Biochemist: The target is a DUF551 domain-containing protein from Serratia: MIFKLEFLPSSVTPPPDSQGKKHLVICDEGDYFLGHPMFDNEGDFLCFIVDEIGDSGFPFHQDDYVAWASLPDTDGVTER

The starting nanobody, numbered sequentially along its chain, is: QVQLQESGGGLVQPGGSLRLSCAASGSISSILMMGWYRQTPGNQRELVATIWSDGYRNYADSLKGRFTISRENAENTVYLQMNSLKPEDTAIYYCKYSLLYYRGRANNYWGQGTQVTVSS

The predicted pose of the binder on its target:
């Protein structure tokens, strides 16, 4: 099985229905992090939050990363 | 329950300066972002400046170099220093706080606004 990630540039914001879902975020140093998109109560995208850096996490601003991808559904991977 | 109180607005001549402040009180959770927006009649609120929990600052391109956002961490207060003011800076200025609520969600709180008028 081959999994494909669709990377979008930082100029494209994630849709509101992705709130809190895991994403892969590519920084301009070439590293990547797991994070989730943060939205306000008006539905506007604010930033990605890097997962697992504490309860509040750290914001990744649009200038801090170059690309992102939503992580695919893992149902096909975990079934044997 | 969060209350925001702006101050520092008023009438100033072109080329003058003003410093706005916005103090937050009440049940203040983790602050993700504090900022300033402005609005003229018949138009949408536009970004002026934001300062984020990590110290990142963002400014509207047209205002870069004239306005400086800063914060006083111990006082839950955000400031906007406005220099070299022009008549086109005339607007109602609103402060905004975004407070973390839960995973992927922040709540916005707005002040009541303070009038800035730049005219001779």
């Amino acid at each position: 099985m081959i999994f494909k990630l669709e990377f979008l540039p930082s100029s494209v914001t994630p849709p509101p229905d992705s709130q809190g879902k895991k994403h892969l975020v590519i920084c301009d140093e070439g590293d990547y992090f797991l994070g989730h998109p943060m939205f306000d109560n008006e539905g506007d995208f604010l930033c990605f939050i890097v997962d697992e850096i504490g309860d509040s996490g750290f914001p990744f601003h649009q200038d801090d990363y170059v690309a992102w991808a939503s992580l695919p559904d893992t149902d096909g991977v975990t079934e044997r | 329950q969060v209350q925001l109180q702006e101050s520092g607005g008023g009438l100033v001549q072109p080329g003058g300066s003003l410093r706005l402040s916005c103090a937050a009180s009440g049940s203040i959770s983790s602050i993700l972002m504090m900022g300033w927006y402005r609005q003229t009649p018949g138009n949408q609120r536009e970004l002026v400046a934001t300062i984020w929990s990590d110290g990142y600052r963002n400014y509207a391109d047209s205002l870069k170099g004239r306005f400086t956002i800063s914060r006083e961490n111990a006082e839950n207060t955000v400031y906007l220093q406005m220099n070299s003011l022009k008549p086109e800076d005339t607007a109602i200025y609103y402060c905004k706080y975004s407070l973390l609520y839960y995973r992927g969600r922040a709540n916005n709180y707005w002040g009541q606004g303070t009038q800035v008028t730049v005219s001779s």

Structural biologist: Every structure and binding effect here is computed by a prediction model, not measured.

Biochemist: The first mutant carries Y102K, G104Q and N107D in the binder's CDR3. Y102 grazes target Q19 and M38, G104 hydrogen-bonds backbone to backbone with target F39, and N107 brushes target N41. What is the predicted binding consequence?

Structural biologist: Decline, and a steep one. No reliable binding pose emerges, so the starting design remains the baseline. A side chain at 104 might disturb the backbone pairing, but any of the mutations could be responsible.

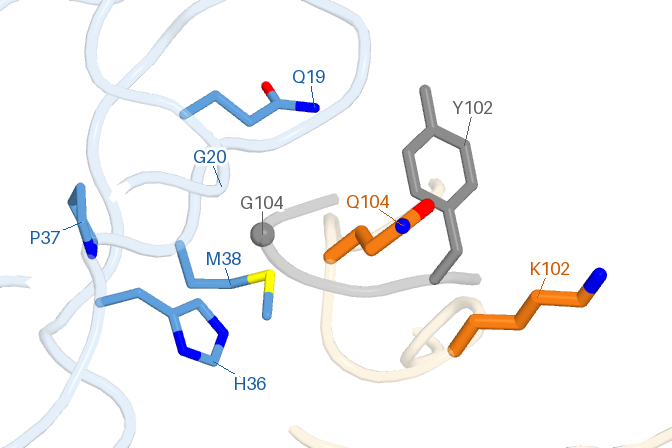
G104Q and Y102K near target Q19, G20, H36, P37 and M38, with old side chains gray, new ones orange and target residues blue. Each close-up shows one of several predicted models, with close polar atoms joined by dashes; the text counts only contacts that most of the models share.

Biochemist: Next come G55D and Y56R in CDR2, with R105L. G55 has no stable contact, Y56 lies against target H61 and hydrogen-bonds to D63, and R105 rests on target N41. Could you help me understand the effect on recognition?

Structural biologist: Predicted recognition improves, making this the baseline. R56 keeps the H61 contact and forms salt bridges with target D63 and D64. L105 settles against target Q19 and D40, binder L32 gains target L46, and D55 finds no steady partner. A positive charge beside acidic residues plausibly helps, though its share isn't isolated.

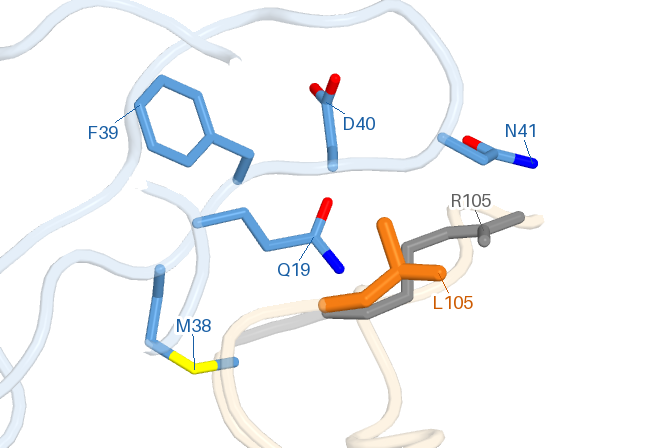
R105L beside target Q19, D40 and N41.

Biochemist: How do L32Y, G104L and L105N alter recognition? L32, in CDR1, sits against target L46 and C47, G104 pairs with target F39, and L105 meets target Q19 and D40.

Structural biologist: Recognition is predicted to worsen greatly, with no trustworthy pose. Tyrosine may crowd that hydrophobic patch, or leucine may hinder the backbone pairing.

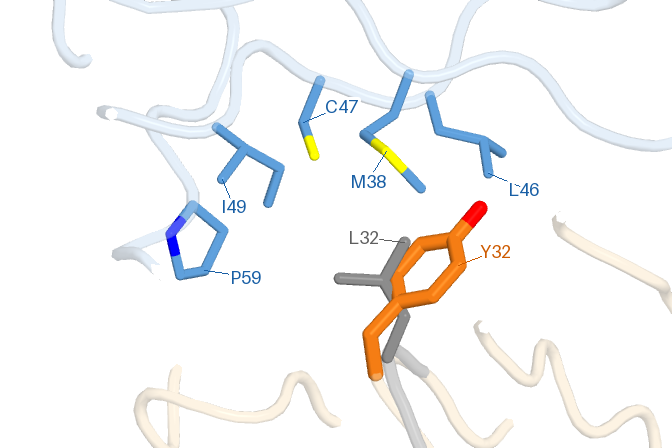
L32Y laid onto the baseline pose, near target L46, C47 and I49.

Biochemist: What affinity change is expected from L32V, G104D and N107S? L32 contacts target L46 and C47, G104 bonds to target F39, and N107 skims target N41.

Structural biologist: A large predicted decrease, and the complex cannot be placed confidently. Glycine loss is again a suspect: it adopts backbone angles and fits spaces that other residues cannot.

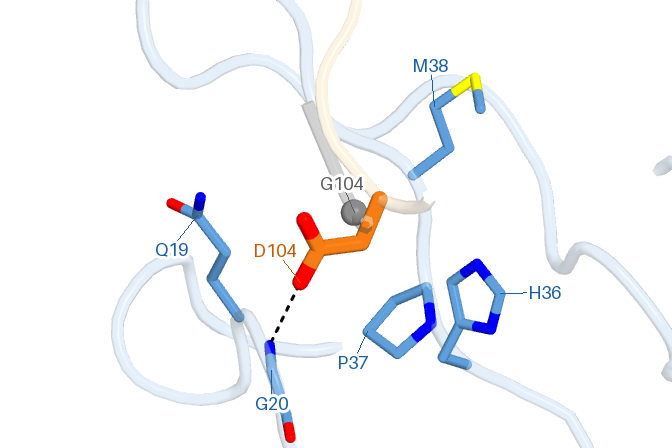
G104D near target G20, H36, P37 and M38.

Biochemist: Take S53E, Y102H and L105I. S53 grazes target P59, Y102 now has no steady contact, and L105 lies against target Q19 and D40. Your prediction?

Structural biologist: Decline. E53 rests against P59, H102 stays uninvolved, and I105 keeps Q19 but loses D40. Branching near the backbone may fit less well at 105, or the added negative charge may be unwelcome on this acidic target.

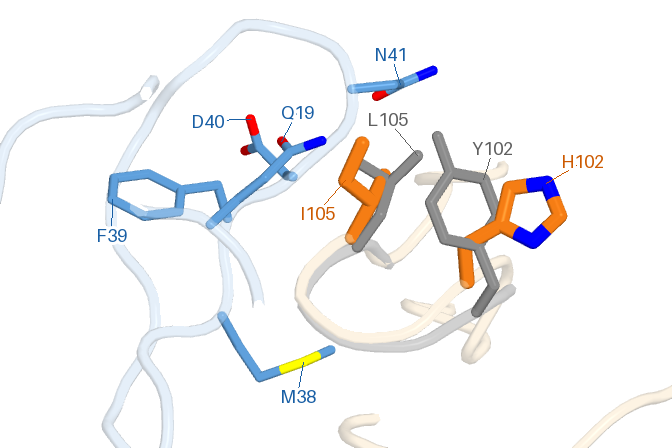
L105I and Y102H near target Q19, M38 and D40.

Biochemist: Help me understand W52R, S53D and Y102H. W52 lies against target L46, C47 and H61, S53 brushes target P59, and Y102 has no regular partner.

Structural biologist: Modelled recognition suffers badly. R52 keeps H61 and forms salt bridges with target D63 and D64. D53 meets P59 and hydrogen-bonds to H61, H102 grazes target M38, and binder R56 leans against D63. But binder positions 52 and 32 both lose L46 and C47, and binder D54 loses target F58. I infer that extra polar bonds cannot replace that hydrophobic packing.

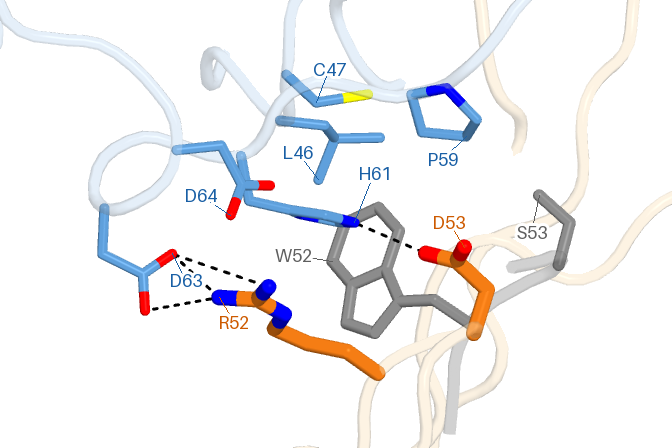
W52R and S53D among target L46, C47, P59, H61, D63 and D64.

Biochemist: How do L32G, W52F and R103N change recognition? L32 and W52 share target L46 and C47, and W52 also meets H61. R103 lies along target G20 and H36, hydrogen-bonds to H36 and the G20 backbone, and forms a salt bridge with target D51.

Structural biologist: It is predicted to be far poorer, without a dependable pose. The mutant trims hydrophobic surface and removes a well-connected charge, and either could be costly.

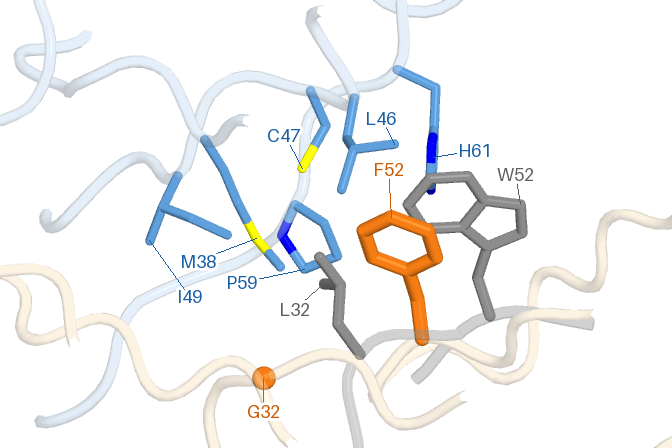
W52F and L32G near target L46, C47, P59 and H61.

Biochemist: What is the expected affinity change for R103Y, L105F and N108Y? R103 engages target G20, H36 and D51, and L105 touches target Q19 and D40. N108 rests against D40, hydrogen-bonds to it, and makes a backbone hydrogen bond with target N41.

Structural biologist: A large decrease is expected, and no convincing pose appears. Aromatic rings probably cannot reproduce that polar network, and tyrosine lacks the charge to pair with D51.

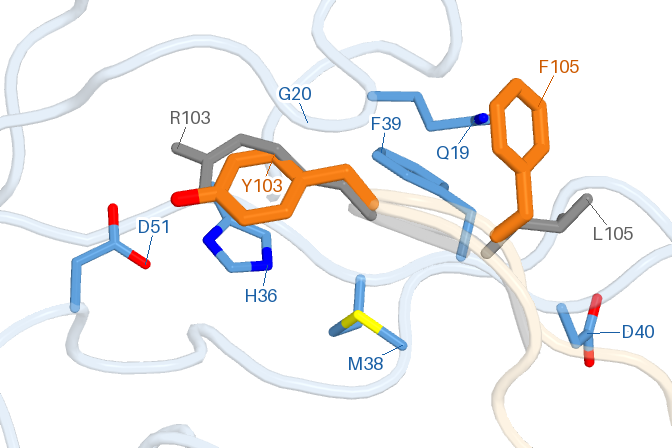
R103Y and L105F laid onto the baseline pose, near target Q19, G20, H36, D40 and D51.

Biochemist: Now S53N, S98T, L100I and Y102S. S53 skims target P59, L100 sits against target M38, and S98 and Y102 lack steady contacts. A verdict on the predicted result?

Structural biologist: Improvement. This becomes the baseline. N53 rests on P59 and hydrogen-bonds to the backbone of target G57. I100 keeps M38, S102 brushes it, and T98 grazes target L46. Binder W52 gains P59 and binder A106 gains M38, while D54 loses target F58 and L105 loses target D40. The new hydrogen bond and closer packing may explain it, but no single mutation can take the credit.

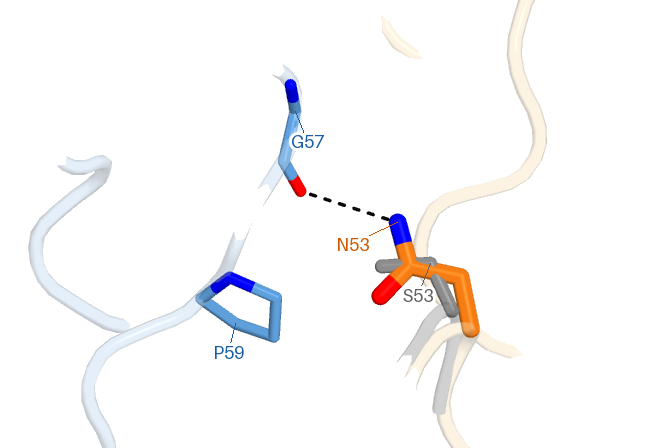
S53N beside target G57 and P59.

Biochemist: I wonder about T98R, R103V, G104A and N107V. T98 and N107 lightly touch target L46 and N41 respectively, R103 holds target G20, H36 and D51, and G104 pairs with target F39.

Structural biologist: Predicted recognition suffers severely, leaving no credible pose. Valine cannot supply arginine's polar bonds. Even alanine may be too much at 104, though this mutant cannot establish that.

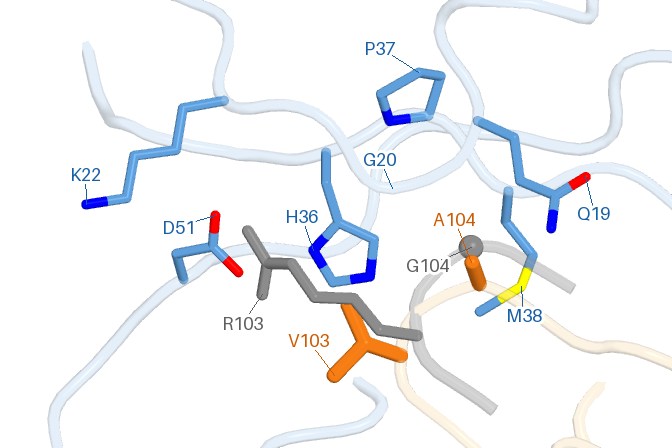
R103V and G104A laid onto the baseline pose, near target G20, H36, M38 and D51.

Biochemist: How do L32S, D54L, R56N and R103T alter recognition? L32 covers target L46 and C47, and D54 meets target P59 and H61, hydrogen-bonding to the latter. R56 engages target H61, D63 and D64, and R103 target G20, H36 and D51.

Structural biologist: It worsens sharply in the prediction, and the binder's placement is uncertain. Both arginines that pair with target aspartates are gone, along with a hydrogen-bonding side chain and a hydrophobic one, so the damage may be spread widely.

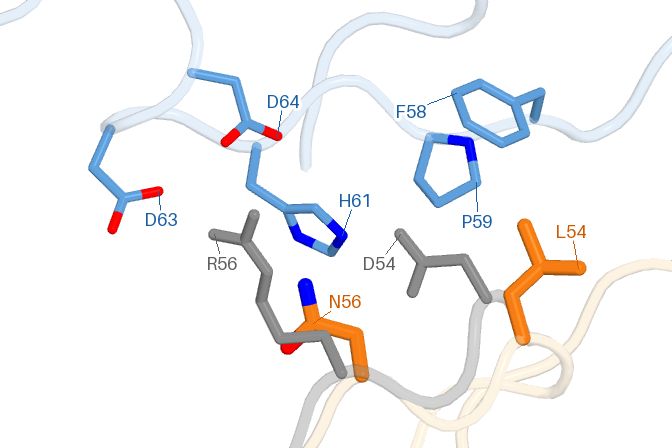
R56N and D54L laid onto the baseline pose, near target P59, H61, D63 and D64.

Biochemist: What should T98V, L105P and A106S do to affinity? T98 brushes target L46 and L105 touches target Q19. A106 sits against target M38 and pairs its backbone with those of target F39 and N41.

Structural biologist: The prediction is a large decrease, with no reliable pose. Proline restricts the backbone and lacks an amide hydrogen, so between G104 and A106 it could distort the stretch that pairs with the target.

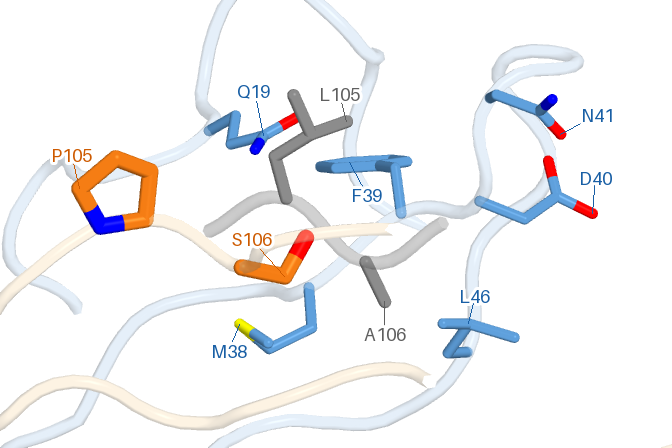
A106S and L105P near target Q19, M38, F39 and N41.

Biochemist: Consider L32V, G104E and A106L. L32 contacts target L46 and C47, G104 and A106 both bond to target F39, and A106 also meets target M38 and N41. The predicted consequence?

Structural biologist: Decline, a drastic one, with no pose to trust. Backbone pairing needs a close approach, which larger side chains at 104 and 106 may prevent.

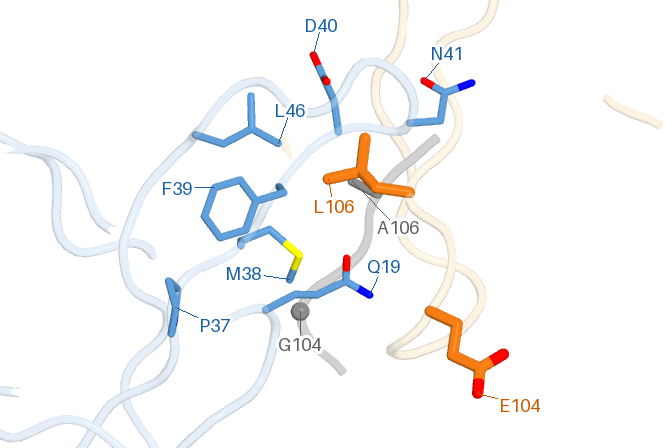
A106L and G104E laid onto the baseline pose, near target M38, F39 and N41.

Biochemist: Can you explain the effect of R56D, G104M and L105H? R56 lies on target H61 and bridges to D63 and D64, G104 pairs with target F39, and L105 meets target Q19.

Structural biologist: Computed recognition suffers heavily, and no arrangement is convincing. Aspartate at 56 would face like charges, and the glycine is lost too.

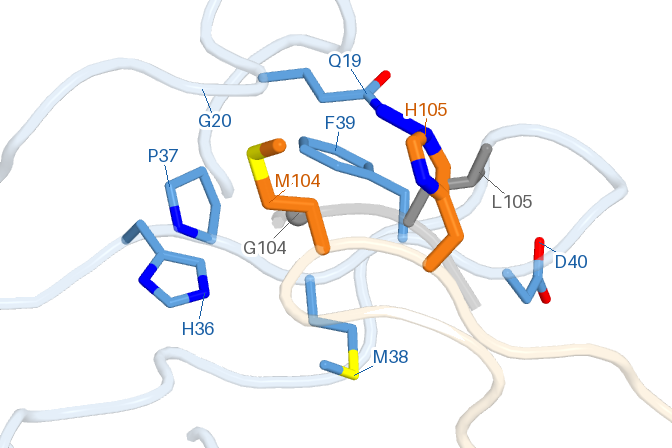
G104M and L105H near target Q19, H36, M38 and F39.

Biochemist: How do I100K, S102T and L105F affect recognition? I100 rests on target M38, S102 grazes it, and L105 touches target Q19.

Structural biologist: Predicted recognition worsens. K100 still meets M38, T102 still grazes it, and F105 spreads over target Q19, D40 and N41, while binder A106 loses M38. The wider contact at 105 brings no net gain, perhaps because the loop shifts or because lysine suits methionine less well than isoleucine does.

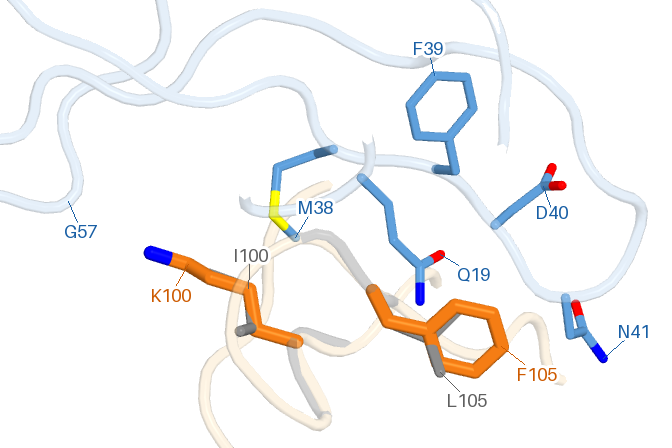
L105F and I100K near target Q19, M38, D40 and N41.

Biochemist: What affinity change do you expect for W52L, R56K, I100S and A106M? W52 spans target L46, C47, P59 and H61, and R56 engages target H61, D63 and D64. I100 and A106 share target M38, and A106 pairs with target F39 and N41.

Structural biologist: A large predicted decrease, without a dependable pose. Lysine preserves the charge at 56, so I suspect reduced packing at 52 and 100 or crowding at 106.

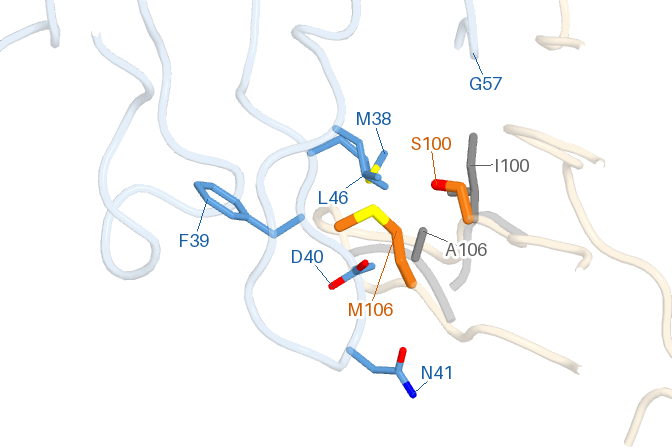
A106M and I100S laid onto the baseline pose, near target M38, F39, N41 and L46.

Biochemist: What about S29T, D55G and Y101I, where none of the old residues steadily contacts the target? A verdict on the predicted change?

Structural biologist: None, essentially, so the baseline stays. The new residues make no steady contacts either. Since reverting 55 goes along with little change, the earlier gain more likely came from Y56R, R105L or both.

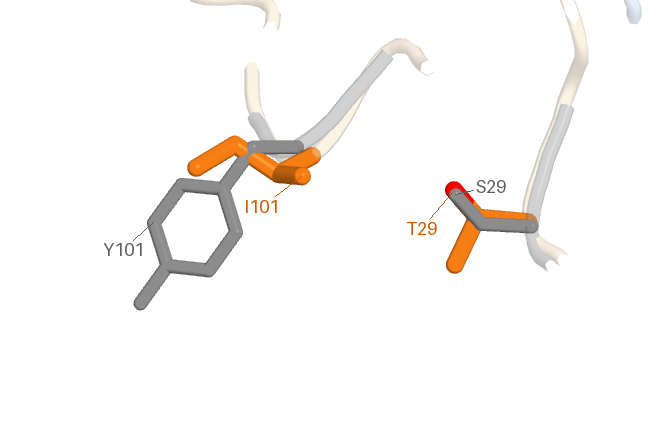
S29T and Y101I, with no target residue near enough to be drawn.

Biochemist: Which design comes out best overall?

Structural biologist: The one combining G55D, Y56R and R105L with S53N, S98T, L100I and Y102S. Its modelled interface is confident, and its predicted binding is far better than the start's.

Its sequence is: QVQLQESGGGLVQPGGSLRLSCAASGSISSILMMGWYRQTPGNQRELVATIWNDDRRNYADSLKGRFTISRENAENTVYLQMNSLKPEDTAIYYCKYTLIYSRGLANNYWGQGTQVTVSS

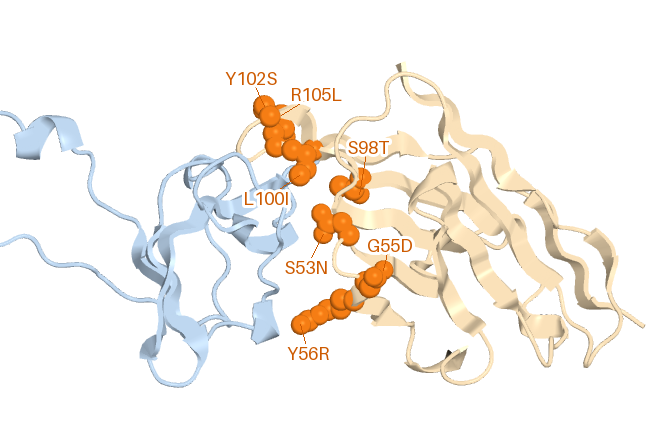
The whole final complex, with the target pale blue, the binder pale orange and side chains that differ from the start as orange spheres.

Biochemist: So what does this target want from a binder?

Structural biologist: The predictions favor hydrophobic packing flanked by well-placed positive charges. Binder L32 and W52 cover target L46 and C47, while I100 supplies an aliphatic partner for target M38. Arginine at 56 reaches target D63 and D64, and arginine at 103 ties together target G20, H36 and D51. Compact polar residues, N53 and D54, hydrogen-bond to target G57 and H61 respectively.

They also favor a close-fitting CDR3, with glycine at 104 and alanine at 106 for backbone pairing along target F39 and N41, leucine at 105 against target Q19, and asparagine at 108 for target D40. Binder positions 29, 55 and 101 look tolerant.

They argue against replacing G104, enlarging A106, putting proline between them, removing either arginine's charge, or trading the hydrophobic patch for more salt bridges. Because the mutations always come in groups, each of these preferences remains an inference.